The starting design is a 64-residue minibinder that lays two helices across NADH-quinone oxidoreductase subunit C from Sphingobacteriaceae.

Target sequence: MTFEDIKALLIRQFDGSVIVKEQATGLQPALYILPENLVEVCQFLRDCSDTYFDFLSNITAVDDFPADTFTVVYHLASIPYQLQLTLKTELAAVRDLDILPSLPSVSAVWKTAEWHEREAFDLMGIFFTDHPDLRRILLPDDWEGFPLRKDYQDPEQYHGININ

Starting design: PPEISREERYDQIMLLMGQGAQYTAEFIKEQASSPKLAKFFQDIAAKVQLIRLDPFLEEQLGNN

A model of the two together, with the target as the first chain:
């Protein structure tokens, strides 16, 4: 089953509008999914007998600066079929420390998403709705800000540790 | 879907988790504005990747 076969399968199951755009060329072809359809697309790809994407290997959040978006990247794998697929979602880049851009959690689809989503929350400030325990996992609880955002200013020191 | 042994599934999970950890480490290096800060988070992310195998490993081997 190819990338184009998976795209055709999603269009048949959901409608072409679920796919916002695609990155069909390069080393990692990707499908951009509407945030509101992310969970149902993931559930389908996990459960469909032709795809059986039973493993989520990574979630990474990207600041697309100078574009005014964050992109969340999902690396899916089918272990039995030895397939890999990259899904992406785009969010408006809300550059606030208290009001965060949000997506539905995929932790109900793959349990490994629980800690991957905490990592993206910790580093980029993406709020995953319905996550069972969303909190920092890499940084201390009292760390201020989201260090992978392009507008983040490095502290000169934290708890006596020189960061610069 | 094809039947796979527990050992084969473990080997695939370890490979895929390692590729994911590598992707995140390279991305942090490119994204962070300070090389010192990037290295700090890469070192922490590597430790967290090793730790997070334990809570989910039995579920991934037996259920999926």

Helix 1 runs over the target's strands, covering Phe55, Asn58 and Thr60. Helix 2 returns past target loop residues Leu138 and Leu139 to the helical region around Trp115. All structures and binding effects here come from a prediction model, not from lab measurements.

Each variant is built on the best design so far, called the reference, and its edits carry forward only if it ranks higher.

## Variant 1: Q49N

Gln49 on binder helix 2 only grazes target Asn58 and Glu119. Scored against the reference, Q49N is predicted to bind equally well. Asparagine makes no lasting contact, but there was probably little to lose.

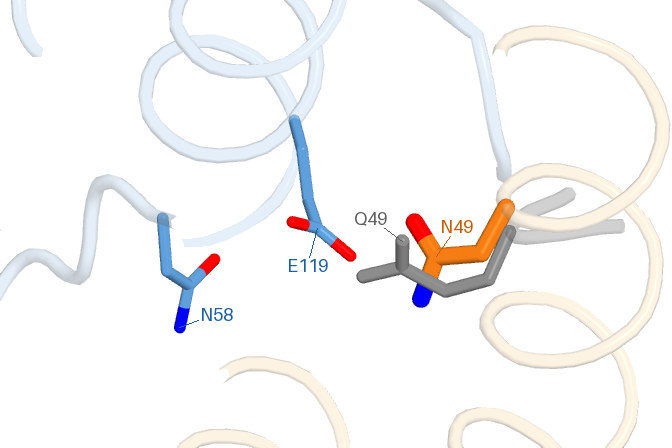
Q49N near target Asn58 and Glu119, with the old side chain gray, the new one orange and target residues blue. Only one of the repeated predictions is pictured each time, with dashes for its possible hydrogen bonds; the text counts only contacts that most of the models share.

## Variant 2: G20S

Binder Gly20 in helix 1 hydrogen-bonds to target Asn58 through its backbone. G20S likely leaves complex formation unaffected. Serine rests against Asn58 and bonds to the target's Ser57 backbone, apparently trading one polar contact for another.

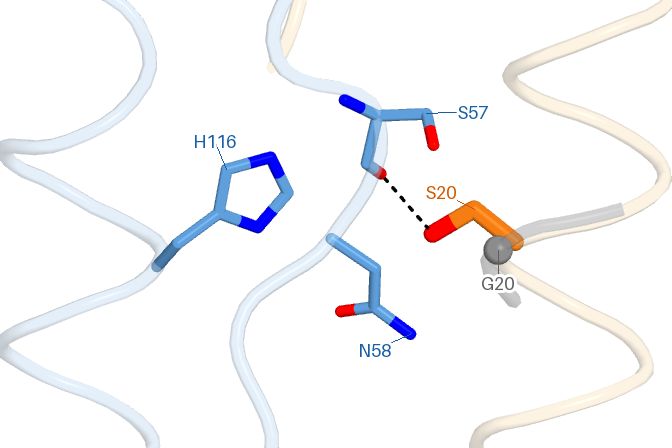
G20S with target Ser57, Asn58 and His116.

## Variant 3: R9H

Binder Arg9, early in helix 1, forms a salt bridge with target Asp54 and leans on Ile79. R9H is one to drop, with weaker predicted binding. The model cannot place the histidine reliably. Being shorter and mostly uncharged, it probably cannot replace the salt bridge.

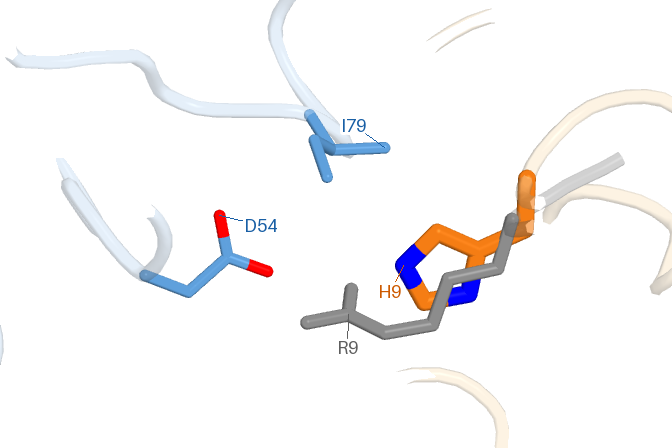
R9H with target Asp54 and Ile79.

## Variant 4: F27T

Phe27 on binder helix 1 presses against target Thr60, Ala61, Val62 and Leu148. F27T is likely a large improvement, and it becomes the reference.

Threonine touches only Thr60, but other binder residues pick up contacts: Tyr23 with target Gln28, Gln31 with target Val62, and the Glu30 backbone with target Lys150. A plausible reading is that the ring is too bulky for this strand surface, and a smaller side chain lets the surrounding helix settle.

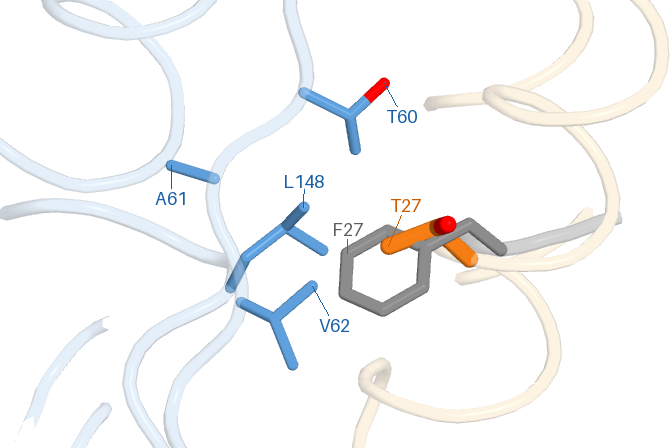
F27T with target Thr60, Ala61, Val62 and Leu148.

## Variant 5: Q60V

Binder Gln60, late in helix 2, sits against target Phe55 and Thr112. Per the model, binding after Q60V moves neither up nor down. Valine keeps the Phe55 contact, which may be enough here.

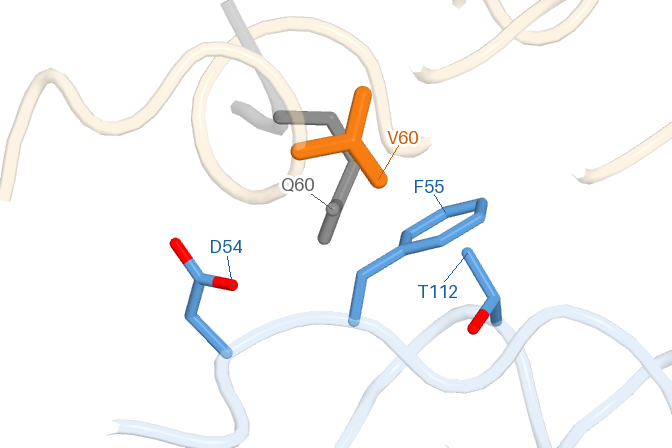
Q60V with target Asp54, Phe55 and Thr112.

## Variant 6: I44R

Ile44 on binder helix 2 contacts target Leu138. Compared with the reference, I44R is predicted to bind better, so it carries forward.

Arginine still lies against Leu138 and also hydrogen-bonds to its backbone. A long carbon stem with a polar tip probably suits a loop offering both a greasy side chain and exposed backbone. Elsewhere, binder Gln19 and Arg52 gain hydrogen bonds to target Gln84 and Thr112, respectively, while some helix 1 packing is lost.

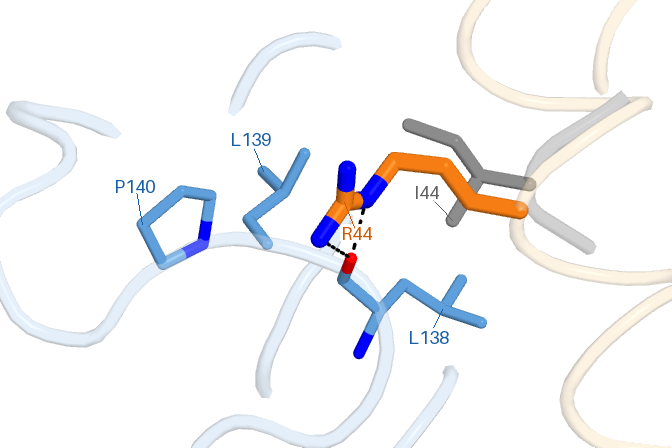
I44R with target Leu138, Leu139 and Pro140.

## Variant 7: R44Q

Binder Arg44 holds target Leu138 through packing and that backbone hydrogen bond. R44Q likely makes no difference to complex formation, so arginine stays. Glutamine reproduces both interactions, suggesting that a hydrogen-bond donor matters more here than positive charge.

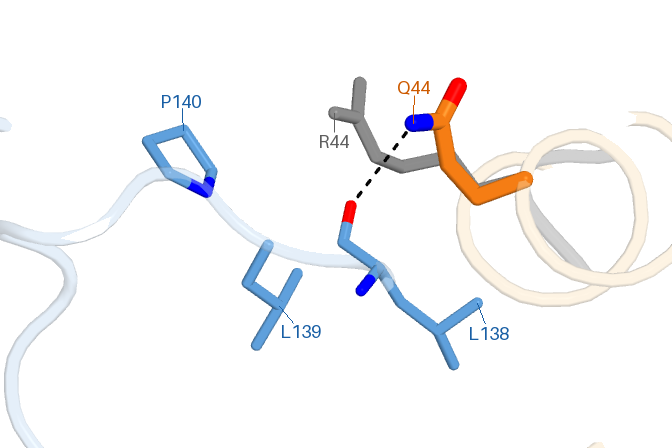
R44Q with target Leu138, Leu139 and Pro140.

## Variant 8: F41L

Phe41 on binder helix 2 sits among target Leu139, Trp143 and Pro147. F41L is a keeper, with better predicted binding, and becomes the reference.

Leucine gives up Trp143, retains the other two and reaches target Leu123, while binder Leu37 picks up target Tyr152. The branched side chain may fit this hydrophobic patch better than a flat ring does.

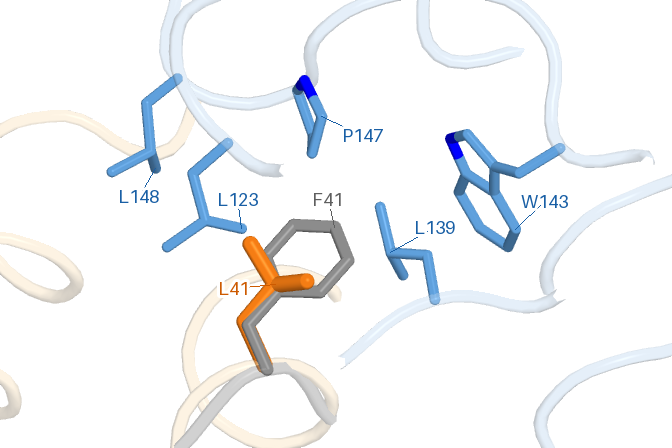
F41L with target Leu123, Leu139, Trp143 and Pro147.

## Variant 9: Y23E

Tyr23 on binder helix 1 touches target Gln28 and His75. Y23E is likely a wash. Glutamate hydrogen-bonds to target Asn58, Thr60 and His75, but binder Gln19 loses its bond to target Gln84. That loss and the cost of stripping water from a carboxylate may cancel the gain.

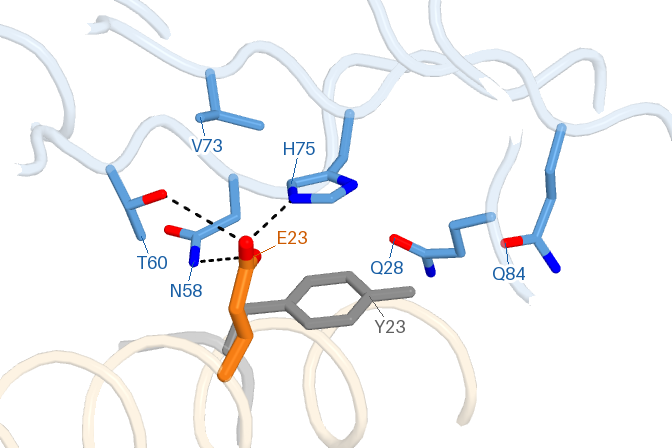
Y23E with target Gln28, Asn58, Thr60 and His75.

## Variant 10: R52K

Arg52 on binder helix 2 lies against target Trp115 and hydrogen-bonds to His116. Modelled binding after R52K stays level with the reference. Lysine keeps both interactions and adds a salt bridge to target Glu119, while binder Val48 loses touch with Trp115. Either long, positive side chain seems to serve.

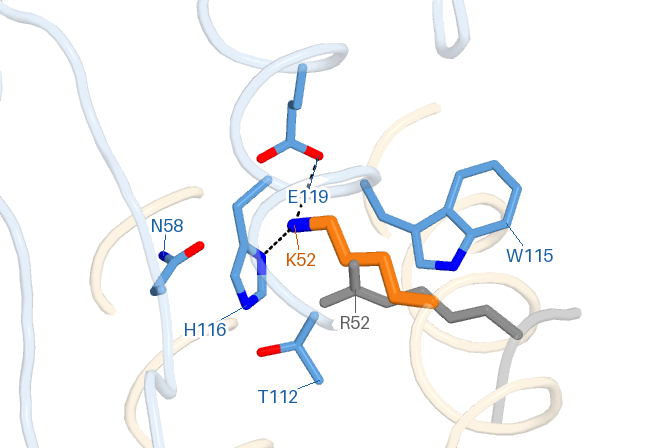
R52K with target Trp115, His116 and Glu119.

## Variant 11: P2M+Y23N+L37H

Binder Pro2 rests on target Pro80 and Tyr81, binder Tyr23 on target Gln28 and His75, and binder Leu37 on target Pro147 and Tyr152. Set against the reference, P2M+Y23N+L37H is predicted to bind worse.

Met2 only skims the proline's partners, Asn23 hydrogen-bonds to target Asn58 and His75, and His37 keeps only Tyr152. Binder Glu30 also loses its backbone bond to target Lys150. Poorer packing on the target's loops could be responsible, but no single edit can be blamed.

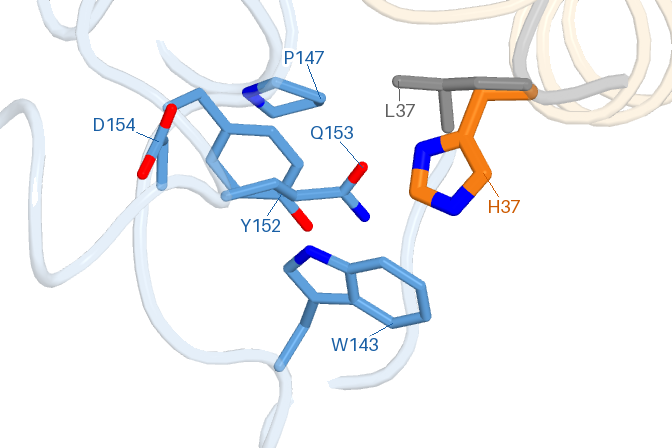
L37H with target Trp143, Pro147 and Tyr152.

## Variant 12: Y23E+R52K+F56A

Binder Tyr23 contacts target Gln28 and His75, binder Arg52 engages target Trp115 and His116, and binder Phe56 in helix 2 covers target Phe55 and Thr112. Y23E+R52K+F56A likely favors complex formation, and all three edits enter the reference.

Glu23 now simply touches His75, Lys52 makes the salt bridge to target Glu119, and Ala56 keeps Phe55. Binder Ile4, Leu16 and Met17 also gain packing. Since Y23E and R52K were each neutral alone, less bulk at position 56 may help the binder seat. F56A is not tested alone, however, so the benefit could require the combination.

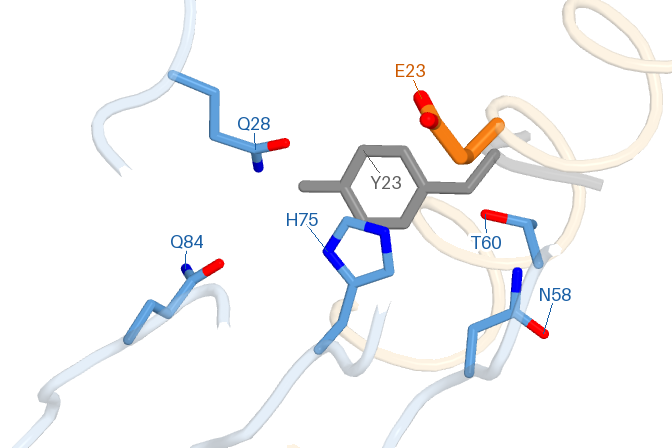
Y23E with target Gln28, Asn58, His75 and Gln84.

## Variant 13: E8D

Glu8 on binder helix 1 just brushes target Gln82. E8D brings no predicted gain or loss. The shorter aspartate has no stable partner, as fits a peripheral position.

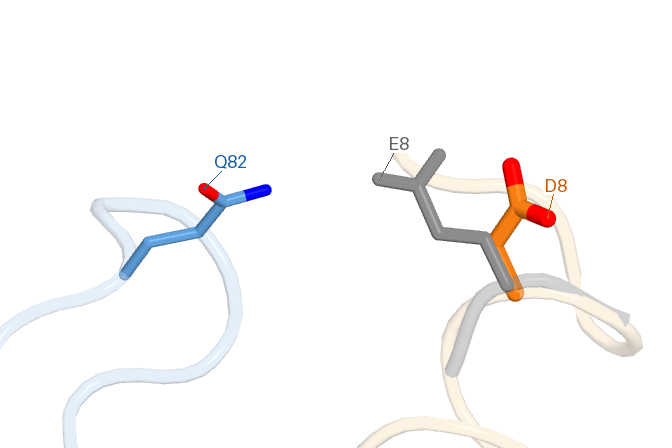
E8D with target Gln82.

## Variant 14: A56V

Binder Ala56 touches target Phe55. A56V is likely an even trade. Valine also reaches target Thr112, while contacts elsewhere are both gained and lost. There seems to be room for a little more bulk, but no reward for it.

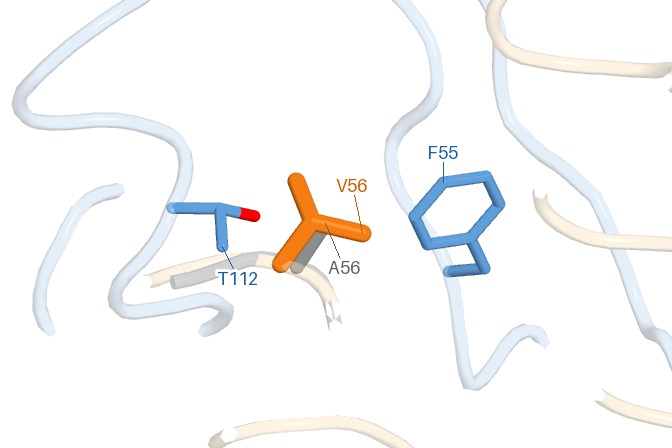
A56V with target Phe55 and Thr112.

## Variant 15: K36I

Binder Lys36, at the start of helix 2, lies along target Ile163 and Asn164 and bonds to the latter's backbone. According to the model, binding after K36I holds steady. Isoleucine keeps only Ile163, so the hydrogen bond to the target's tail probably contributes little.

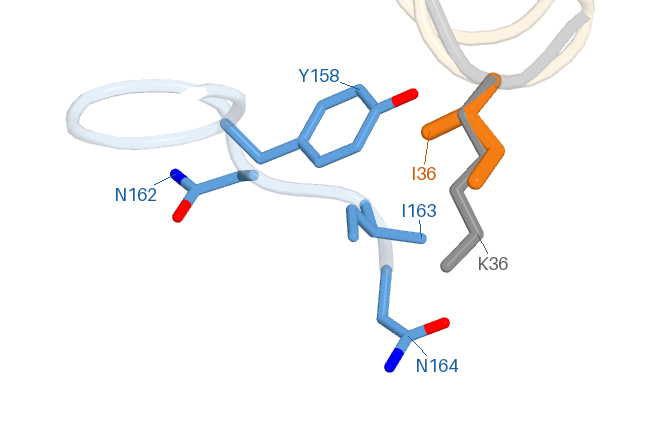
K36I with target Asn162, Ile163 and Asn164.

## Variant 16: F40L+A56E+Q60M

Binder Phe40 contacts target Trp143 and Ile163, and binder Ala56 meets target Phe55. Binder Gln60 now touches target Phe55 and Ile79 and bonds to the Asp54 backbone. F40L+A56E+Q60M falls below the reference in predicted binding.

Leu40 retains only Trp143, and neither Glu56 nor Met60 holds a steady contact. A charge beside hydrophobic Phe55 could loosen the end of helix 2, though the edits' effects cannot be separated.

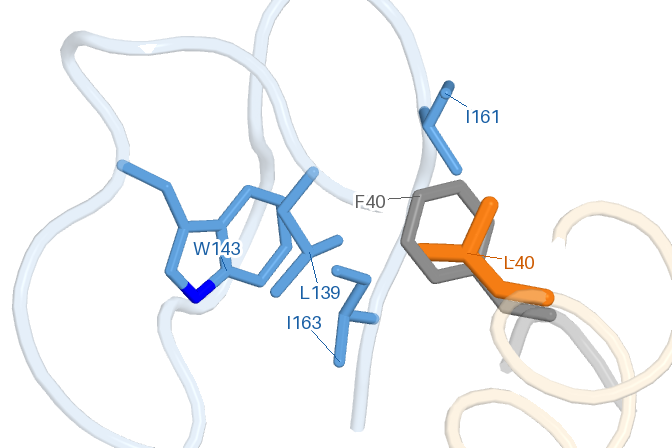
F40L with target Leu139, Trp143 and Ile163.

## Variant 17: Q12R+K36E+P55A

Binder Gln12 leans on target Ile79, binder Lys36 on target Ile163 and Asn164, and binder Pro55 on target Trp115. Q12R+K36E+P55A likely leaves complex formation unchanged.

Arg12 adds a bond to the Ile79 backbone and touches target Gln82, Glu36 nearly loses the target's tail, and Ala55 stays on Trp115. The effects may offset one another, or each may be small.

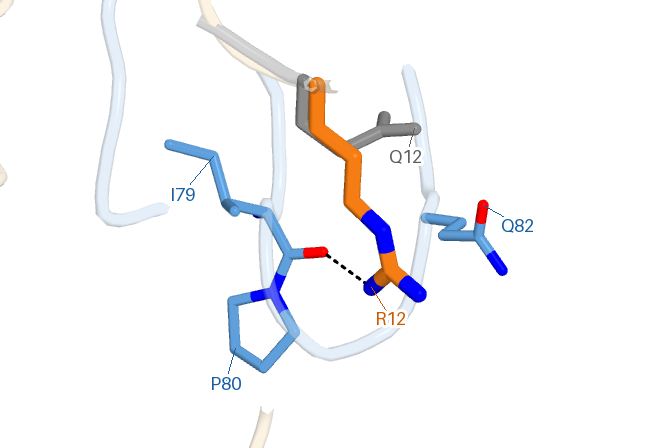
Q12R with target Ile79, Pro80 and Gln82.

## Variant 18: E30K

Glu30 on binder helix 1 hydrogen-bonds through its backbone to target Lys150. E30K is predicted to gain nothing and lose nothing. Lysine keeps the bond, and the charge reversal is probably tolerated because the side chain takes no part in it.

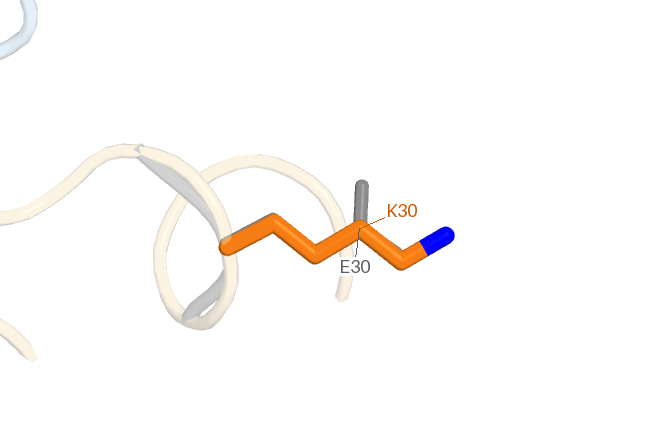
E30K, with no target residue near enough to draw.

## The best design and what the target wants

The best design is variant 12, which carries Y23E+F27T+F41L+I44R+R52K+F56A. It is predicted to bind far better than the start, with a confidently modelled interface.

Final sequence: PPEISREERYDQIMLLMGQGAQETAETIKEQASSPKLAKFLQDRAAKVQLIKLDPALEEQLGNN

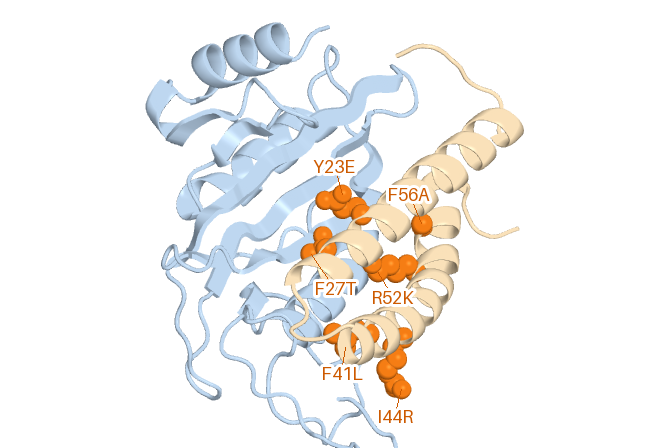
The final complex, with the target pale blue, the binder pale orange and side chains that differ from the start as orange spheres.

On binder helix 1, the predictions favor arginine at position 9 opposite target Asp54 and, most strongly, a small residue such as threonine at 27. Binder Ile13, Leu16 and Met17 provide hydrophobic cover for target Phe55, although none is varied here.

On helix 2, they favor leucine at 41 for the patch formed by target Leu123, Leu139 and Pro147, and arginine or glutamine at 44 to reach the target's Leu138 backbone. Lysine or arginine suits position 52, beside target Trp115, His116 and Glu119. Alanine or valine suits 56, at least alongside binder Glu23 and Lys52. Binder positions 8, 30, 36 and 49 tolerate the substitutions tried.

The predictions argue against phenylalanine at 27 or 41 and histidine at 9. They also disfavor combined edits that thin the contacts at 2 and 37, or at 40, 56 and 60. Extra hydrogen bonds do not reliably raise predicted binding, and the fit of the whole helix appears to matter more than how much any one side chain touches.